Biochemist: The target is the low molecular weight protein arginine phosphatase from Syntrophoarchaeum.

Its sequence is: MSGKMIVFVCYGNMCRSPMAEGILRSRVDGDIRVLSAGIGAVDGGAHPYAIKAMEELGIDITDHRRRPLERWMVEEASYIFALDEYVYDVLASEFNLSSRLHTLKGFAYGVDEPLGVFDPYGEGLDAFRACRDEIAELIEKAIERGLLDQAVQAHSMQKQH

The starting minibinder is: QSRYPFLRNPLFYPFYADAMNRARKENLSEEEFRRLLEELKREYGMGSEEEQEFLMKVFRIFQRWKRFQ

Backbone model:
Amino acid sequence: MSGKMIVFVCYGNMCRSPMAEGILRSRVDGDIRVLSAGIGAVDGGAHPYAIKAMEELGIDITDHRRRPLERWMVEEASYIFALDEYVYDVLASEFNLSSRLHTLKGFAYGVDEPLGVFDPYGEGLDAFRACRDEIAELIEKAIERGLLDQAVQAHSMQKQH
Amino acid sequence: QSRYPFLRNPLFYPFYADAMNRARKENLSEEEFRRLLEELKREYGMGSEEEQEFLMKVFRIFQRWKRFQ
Repeated sequence: MSGKMIVFVCYGNMCRSPMAEGILRSRVDGDIRVLSAGIGAVDGGAHPYAIKAMEELGIDITDHRRRPLERWMVEEASYIFALDEYVYDVLASEFNLSSRLHTLKGFAYGVDEPLGVFDPYGEGLDAFRACRDEIAELIEKAIERGLLDQAVQAHSMQKQH
Repeated sequence: QSRYPFLRNPLFYPFYADAMNRARKENLSEEEFRRLLEELKREYGMGSEEEQEFLMKVFRIFQRWKRFQ
């Protein structure tokens, strides 16, 4: 009886990873834990433009608080999704993650090479909307590739006549 | 070198983000990106050996990204 834990990691935990967390959390039930963190996070919440862009999808991230990626998250996660190549390289160099570490975009496209989502920080609201839309599309592709597949599904296959 | 502690330097991430965002917006070629890195290197005042290793890392990230365009 262990659930999956999925962690999105960007640099600041202010723009991309809070949006990814909110989007995936809106698509799953309580058996899957969804978190986000940053490798350079400081105090604060999600960026105001991230909050507004997510509210347009009906997803409330106003309670988000930036937090650093901690070792326990790395140790417990089933998947760690870096939002860009820089973050991917930091995590790969600091931890022995092997097959659990991906970029979100690389995982979604089914490629081993790390691929990034651009950082909208310092840009206008439309850049945040574009970033949100890309992340939503990547999460949909990741789900189609089996991100949410679980052992529960395997157990239920034995009930057929 | 299996570890890159310099990637934790908070001054390096803005350089990386700026370079990659420009590369994506303008669909830069490898040669155009090399020129961009030289321009940004001057703007940021980079010259140390650690900073050169960082620049090579950014270039490698661009090459990976470009391969999948």

All structures and outcomes here are predictions, with no binding measurements behind them.

What does glutamine do in place of Arg64, in the binder's third helix?

Structural biologist: It comes out ahead in the prediction and becomes the parent sequence, on which the next step builds. Arg64 forms a salt bridge with target Asp89 and rests against Pro114. Gln64 lies against target Glu113 and Pro114 and hydrogen-bonds to the proline's backbone. That neutral fit may outweigh losing both its own salt bridge and the one between binder Arg67 and target Glu113.

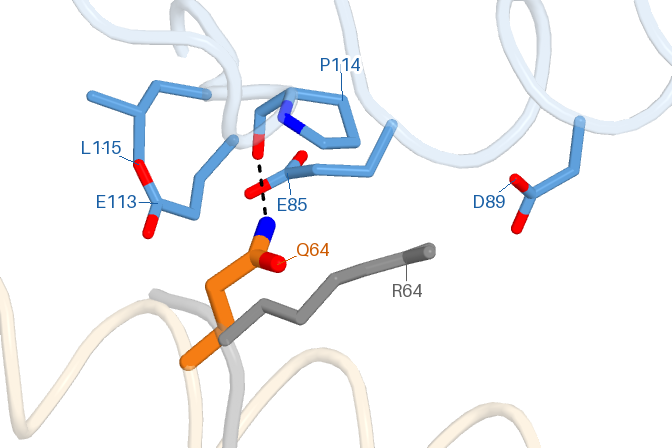
Glutamine (orange) in place of Arg64 (gray), with target Asp89, Glu113 and Pro114 in blue. Each close-up shows one of several predicted models, with close polar atoms joined by dashes; the text follows the consensus of the predictions, so the two can differ.

Biochemist: What about tryptophan in place of Tyr13, asparagine in place of Tyr16 and phenylalanine in place of Met20, all in the first helix?

Structural biologist: The predicted effect is strongly negative, and no reliable binding pose emerges. Tyr13 normally sits against target Tyr11 and Tyr86 and hydrogen-bonds to Arg16 and Asp119, while binder Tyr16 contacts target Asp84 and Tyr86. Disrupting this cluster is a plausible cause, though no single replacement can be blamed.

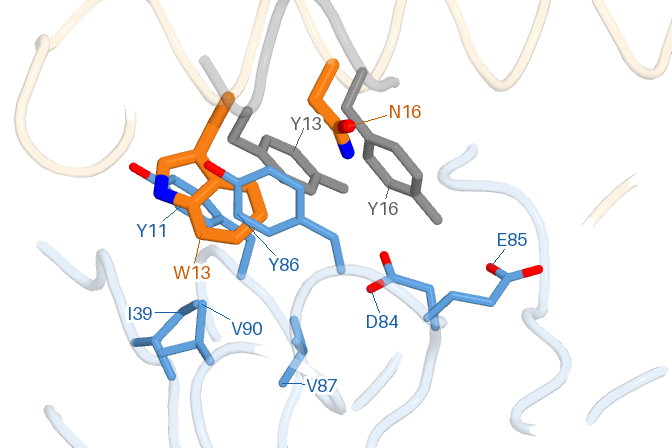
Tryptophan in place of Tyr13 and asparagine in place of Tyr16, overlaid on the earlier pose near target Tyr11, Asp84 and Tyr86.

Biochemist: And just leucine in place of Met20?

Structural biologist: The prediction is essentially unchanged, so Met20 stays. Both hydrophobic side chains only graze target Phe118, which probably leaves little to gain or lose.

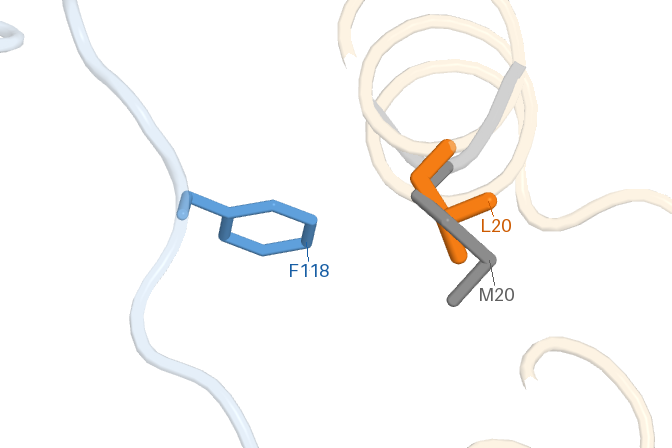
Leucine in place of Met20, beside target Phe118.

Biochemist: Next is glutamine in place of Asn21 in the first helix, arginine in place of Trp65 in the third, and tyrosine in place of Phe68 in the tail.

Structural biologist: This is expected to be a stronger binder, and all three enter the parent sequence. Asn21 hydrogen-bonds to the backbone of target Asp119, whereas the longer Gln21 bonds to target Glu123, which also gains a salt bridge from binder Arg24. Tyr68 extends its position's contact from target Leu115 to Tyr109 and Val111. Arg65 gives up the tryptophan's contact with target Phe118 and finds no lasting partner. Elsewhere some packing is lost, while binder Phe54 settles against target Tyr86 and Asp89. The credit belongs to the set.

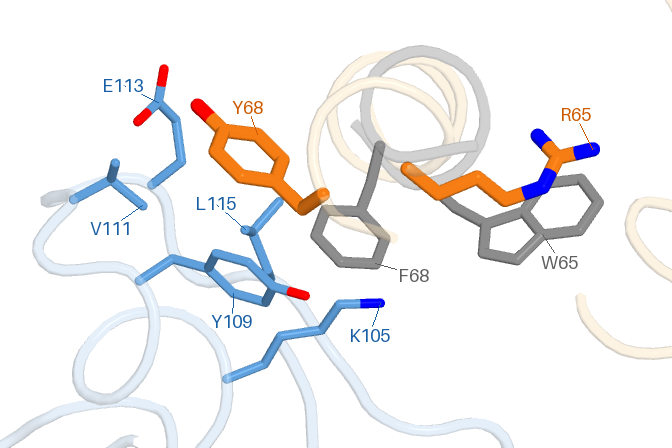
Tyrosine in place of Phe68 and arginine in place of Trp65, near target Tyr109, Val111 and Leu115, with the old binder overlaid on the new pose.

Biochemist: What follows from valine in place of Tyr13, arginine in place of Val58 in the third helix, and valine in place of the terminal Gln69?

Structural biologist: The variant falls far behind in the prediction and cannot be placed with confidence. Valine cannot reproduce Tyr13's hydrogen bonds to target Arg16 and Asp119, and arginine may be too long for the spot where Val58 meets target Glu85, despite the opposite charges. Gln69 only brushes target Tyr109, making it a less likely cause.

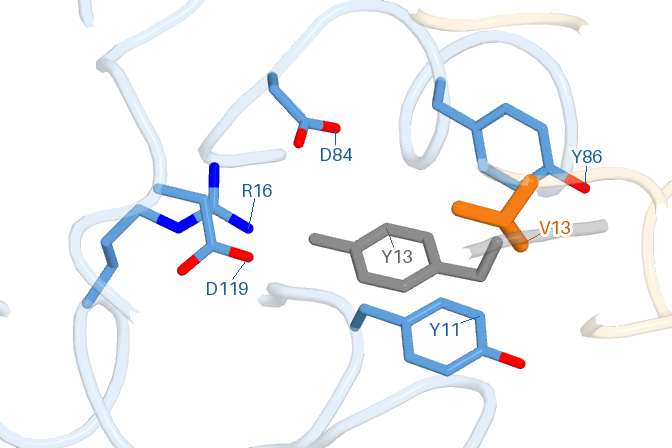
Valine in place of Tyr13, with target Tyr11, Arg16, Tyr86 and Asp119.

Biochemist: How does phenylalanine fare in place of Tyr16?

Structural biologist: It is expected to be a much weaker binder, and it adopts a different pose. The ring still meets target Tyr86 and now reaches Val90 too. Only a hydroxyl is removed, and the local contacts do not explain so large a drop.

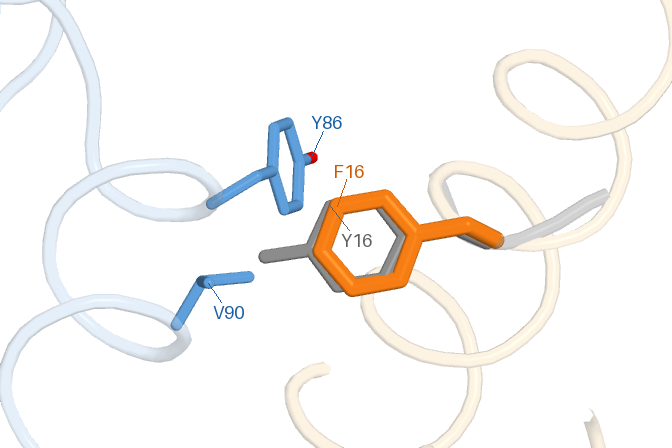
Phenylalanine in place of Tyr16, near target Tyr86 and Val90, with the old binder overlaid on the new pose.

Biochemist: Take tyrosine in place of Arg24 and methionine in place of Lys25, both in the first helix, with glutamate in place of Gln64.

Structural biologist: The predicted effect is negative and large, with no convincing pose. Arg24 lies against target Phe118 and pairs with Glu123, which binder Lys25 also skims. The step removes both positive charges there and puts a negative one near target Glu113, so a poorer match to this acidic surface is a reasonable inference.

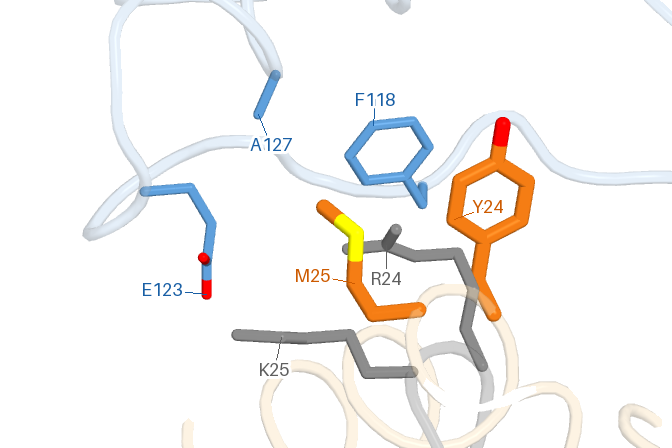
Tyrosine in place of Arg24 and methionine in place of Lys25, with target Phe118 and Glu123.

Biochemist: What of tyrosine in place of Phe12, in the first helix?

Structural biologist: It comes out behind in the prediction. Either ring rests on target Tyr86, but binder Leu7 loses contact with target Asp89. The added hydroxyl gains no hydrogen bond to the target and may disturb nearby packing.

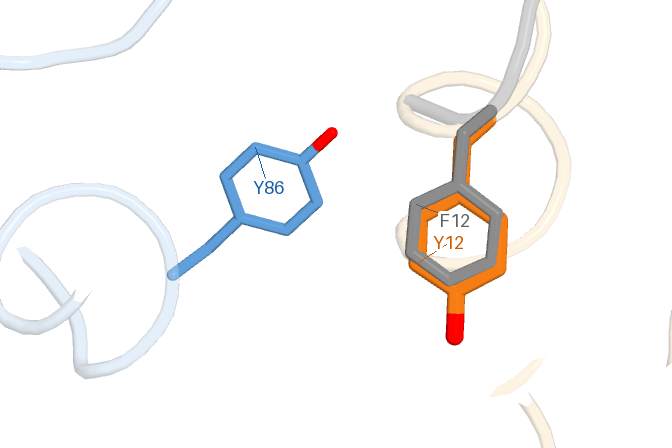
Tyrosine in place of Phe12, beside target Tyr86.

Biochemist: And valine in place of Arg24, aspartate in place of Ile61 in the third helix, and valine in place of Gln69?

Structural biologist: A much weaker binder is expected. Ile61 nestles against target Pro114 and Leu115, whereas aspartate, a poor match for nonpolar side chains, holds no stable contact. Val24 still meets target Phe118 but cannot form the salt bridge to Glu123, and binder Gln21 leaves that glutamate as well. Losses at either site could account for the result.

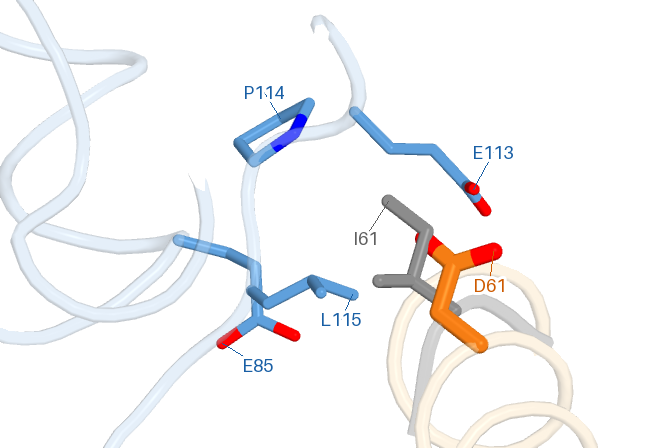
Aspartate in place of Ile61, with target Glu85, Glu113, Pro114 and Leu115.

Biochemist: What happens with phenylalanine in place of Tyr16 together with tyrosine in place of Phe54, in the third helix?

Structural biologist: The predicted effect is positive, and both join the parent sequence. Phe16 keeps the contact with target Tyr86. Phe54 touches target Tyr86 and Asp89, while Tyr54 concentrates on Asp89 and adds a hydrogen bond to it. Since Phe16 alone fares badly in the same parent, Tyr54 makes the difference here, perhaps by steadying the pose. Its effect without Phe16 is unknown.

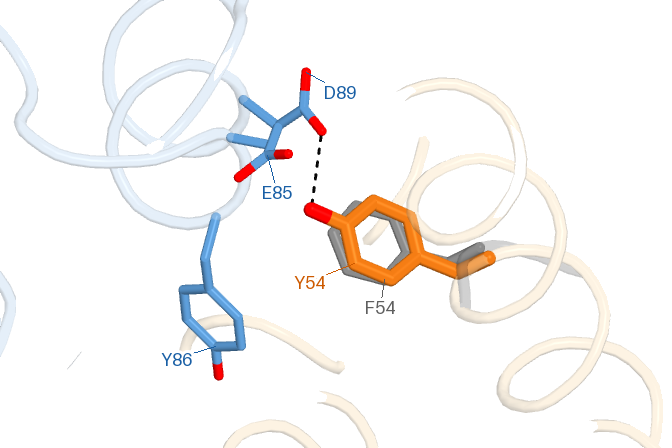
Tyrosine in place of Phe54, with target Glu85, Tyr86 and Asp89.

Biochemist: How about alanine in place of Pro5 in the opening loop, and proline in place of Glu49 in the third helix?

Structural biologist: They come out about level in the prediction, and neither is kept. Neither position has a lasting contact with the target before or after, which probably explains the tolerance.

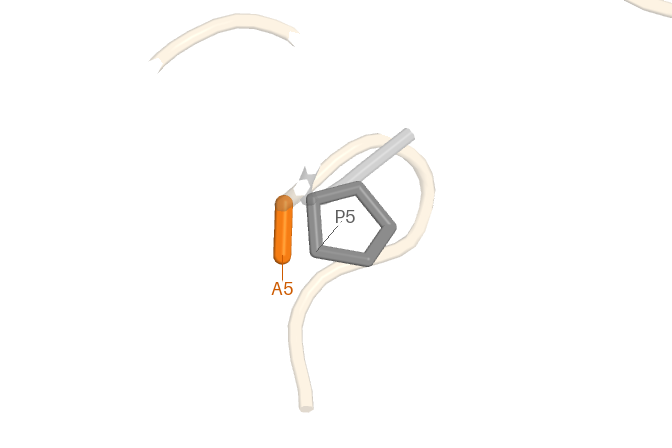
Alanine in place of Pro5, with no target residue near enough to show.

Biochemist: And arginine in place of Lys57, in the third helix?

Structural biologist: The predicted effect is neutral, so Lys57 remains. Both form a salt bridge with target Asp89, suggesting that either positive group serves.

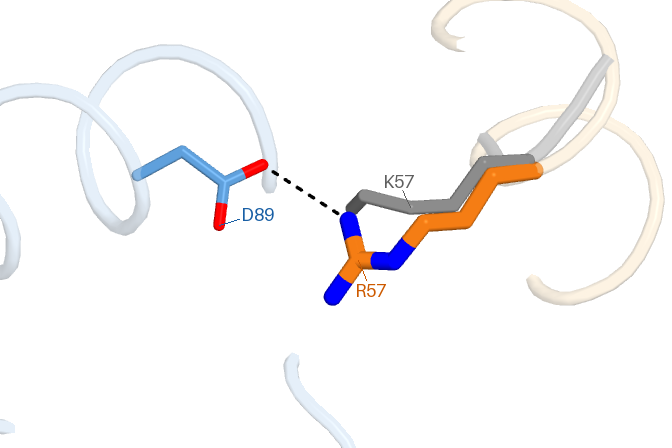
Arginine in place of Lys57, beside target Asp89.

Biochemist: What does isoleucine do in place of Tyr54?

Structural biologist: It comes out far behind in the prediction, without a dependable pose. Tyr54 both leans on target Asp89 and hydrogen-bonds to it. Isoleucine is shorter, branched and has no hydroxyl, so the lost reach, the lost bond or both may be responsible.

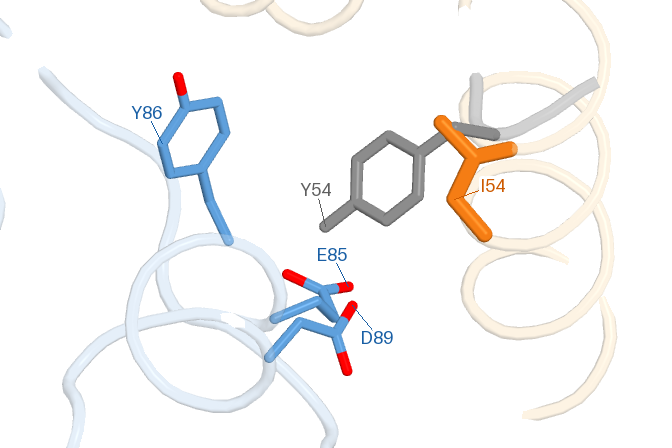
Isoleucine in place of Tyr54, overlaid on the earlier pose near target Glu85, Tyr86 and Asp89.

Biochemist: Consider proline in place of Ser2 and isoleucine in place of Leu7, in the opening loop, with asparagine in place of Gln21.

Structural biologist: That is expected to be a far weaker binder. Ile7 preserves leucine's contacts with target Tyr86, Asp89 and Val90, and Pro2 loses only a glancing touch on target Ser93. Asn21, however, trades hydrogen bonds to target Glu123 and the Tyr121 backbone for one to the Asp119 backbone. Binder Lys25 takes over Arg24's salt bridge to target Glu123, and binder Arg8 loses its bond to the backbone of target Ile39. The shorter amide may contribute, but this step does not isolate it.

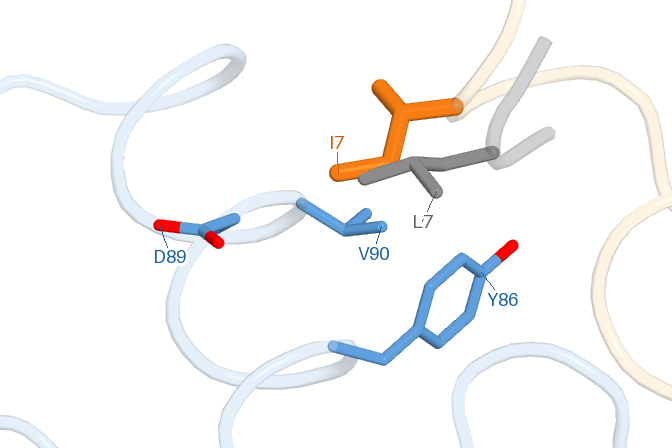
Isoleucine in place of Leu7, with target Tyr86, Asp89 and Val90.

Biochemist: What about methionine in place of Leu7, leucine in place of Phe16 and lysine in place of Gln69?

Structural biologist: The predicted effect is sharply negative, and the binder's placement is uncertain. Leu7 and Phe16 both press against target Tyr86, so reshaping them together may spoil the fit around that ring. Gln69 has only faint contact with target Tyr109 and Glu137, though its replacement cannot be ruled out.

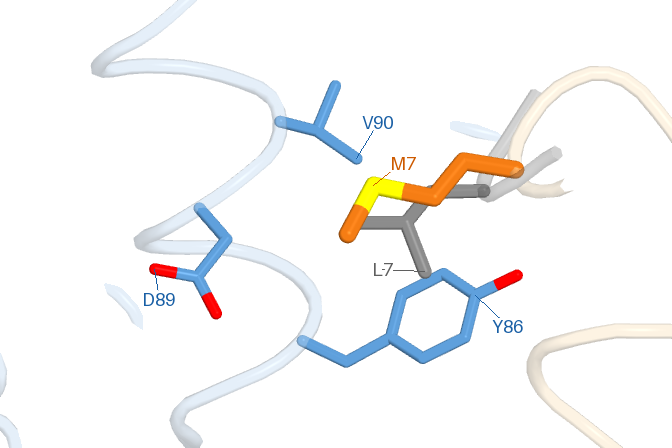
Methionine in place of Leu7, overlaid on the earlier pose near target Tyr86, Asp89 and Val90.

Biochemist: And glycine in place of Ser2, arginine in place of Lys57 and tryptophan in place of Tyr68?

Structural biologist: This comes out behind in the prediction. Gly2 still skims target Ser93, and Arg57 keeps the bridge to target Asp89. Trp68 retains the packing on target Tyr109, Val111 and Leu115 and adds a backbone hydrogen bond to Lys105, while binder Arg65 gains contact with target Leu115. The contacts do not explain the decline.

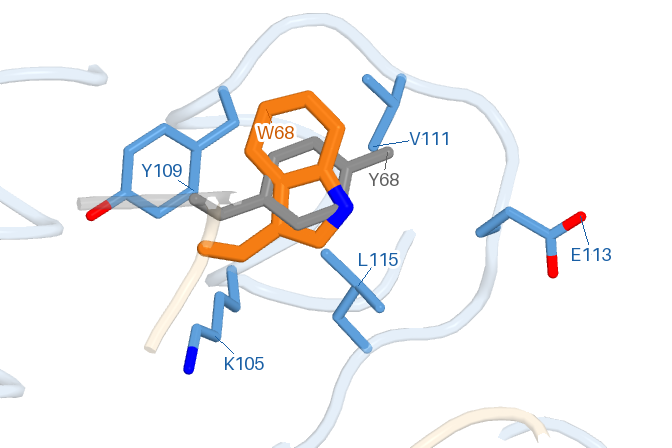
Tryptophan in place of Tyr68, with target Lys105, Tyr109, Val111 and Leu115.

Biochemist: Which design is best overall?

Structural biologist: The parent sequence carrying Phe16, Gln21, Tyr54, Gln64, Arg65 and Tyr68. It is expected to be a much stronger binder than the start, and its interface is predicted with confidence.

Its sequence is: QSRYPFLRNPLFYPFFADAMQRARKENLSEEEFRRLLEELKREYGMGSEEEQEYLMKVFRIFQQRKRYQ

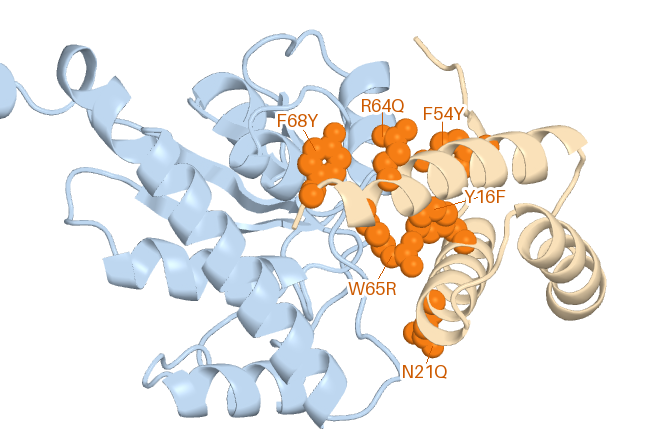
The whole final complex, with the target pale blue, the binder pale orange and side chains that differ from the start as orange spheres.

Biochemist: So what does this target want from a binder?

Structural biologist: The predictions favor hydrophobic and aromatic side chains around target Tyr86, supplied by binder Leu7, Phe12, Tyr13 and Phe16, with Tyr13 also hydrogen-bonding to target Arg16 and Asp119. A second patch, from target Tyr109 to Leu115, suits the binder's nonpolar Ile61 and aromatic Tyr68.

The target's acidic groups favor positive charges and hydrogen-bond donors: binder Tyr54 and lysine or arginine at 57 for Asp89, binder Gln21 and Arg24 for Glu123, and binder Arg8 for Glu94. Still, a salt bridge is no guarantee, since glutamine is preferred to arginine at binder position 64.

In the binder, the predictions argue against isoleucine at 54, tyrosine at 12, and phenylalanine at 16 without Tyr54. Less certainly, because these replacements come in groups, they discourage giving up Tyr13 or Arg24, shortening Gln21, and putting acidic side chains at 61 or 64.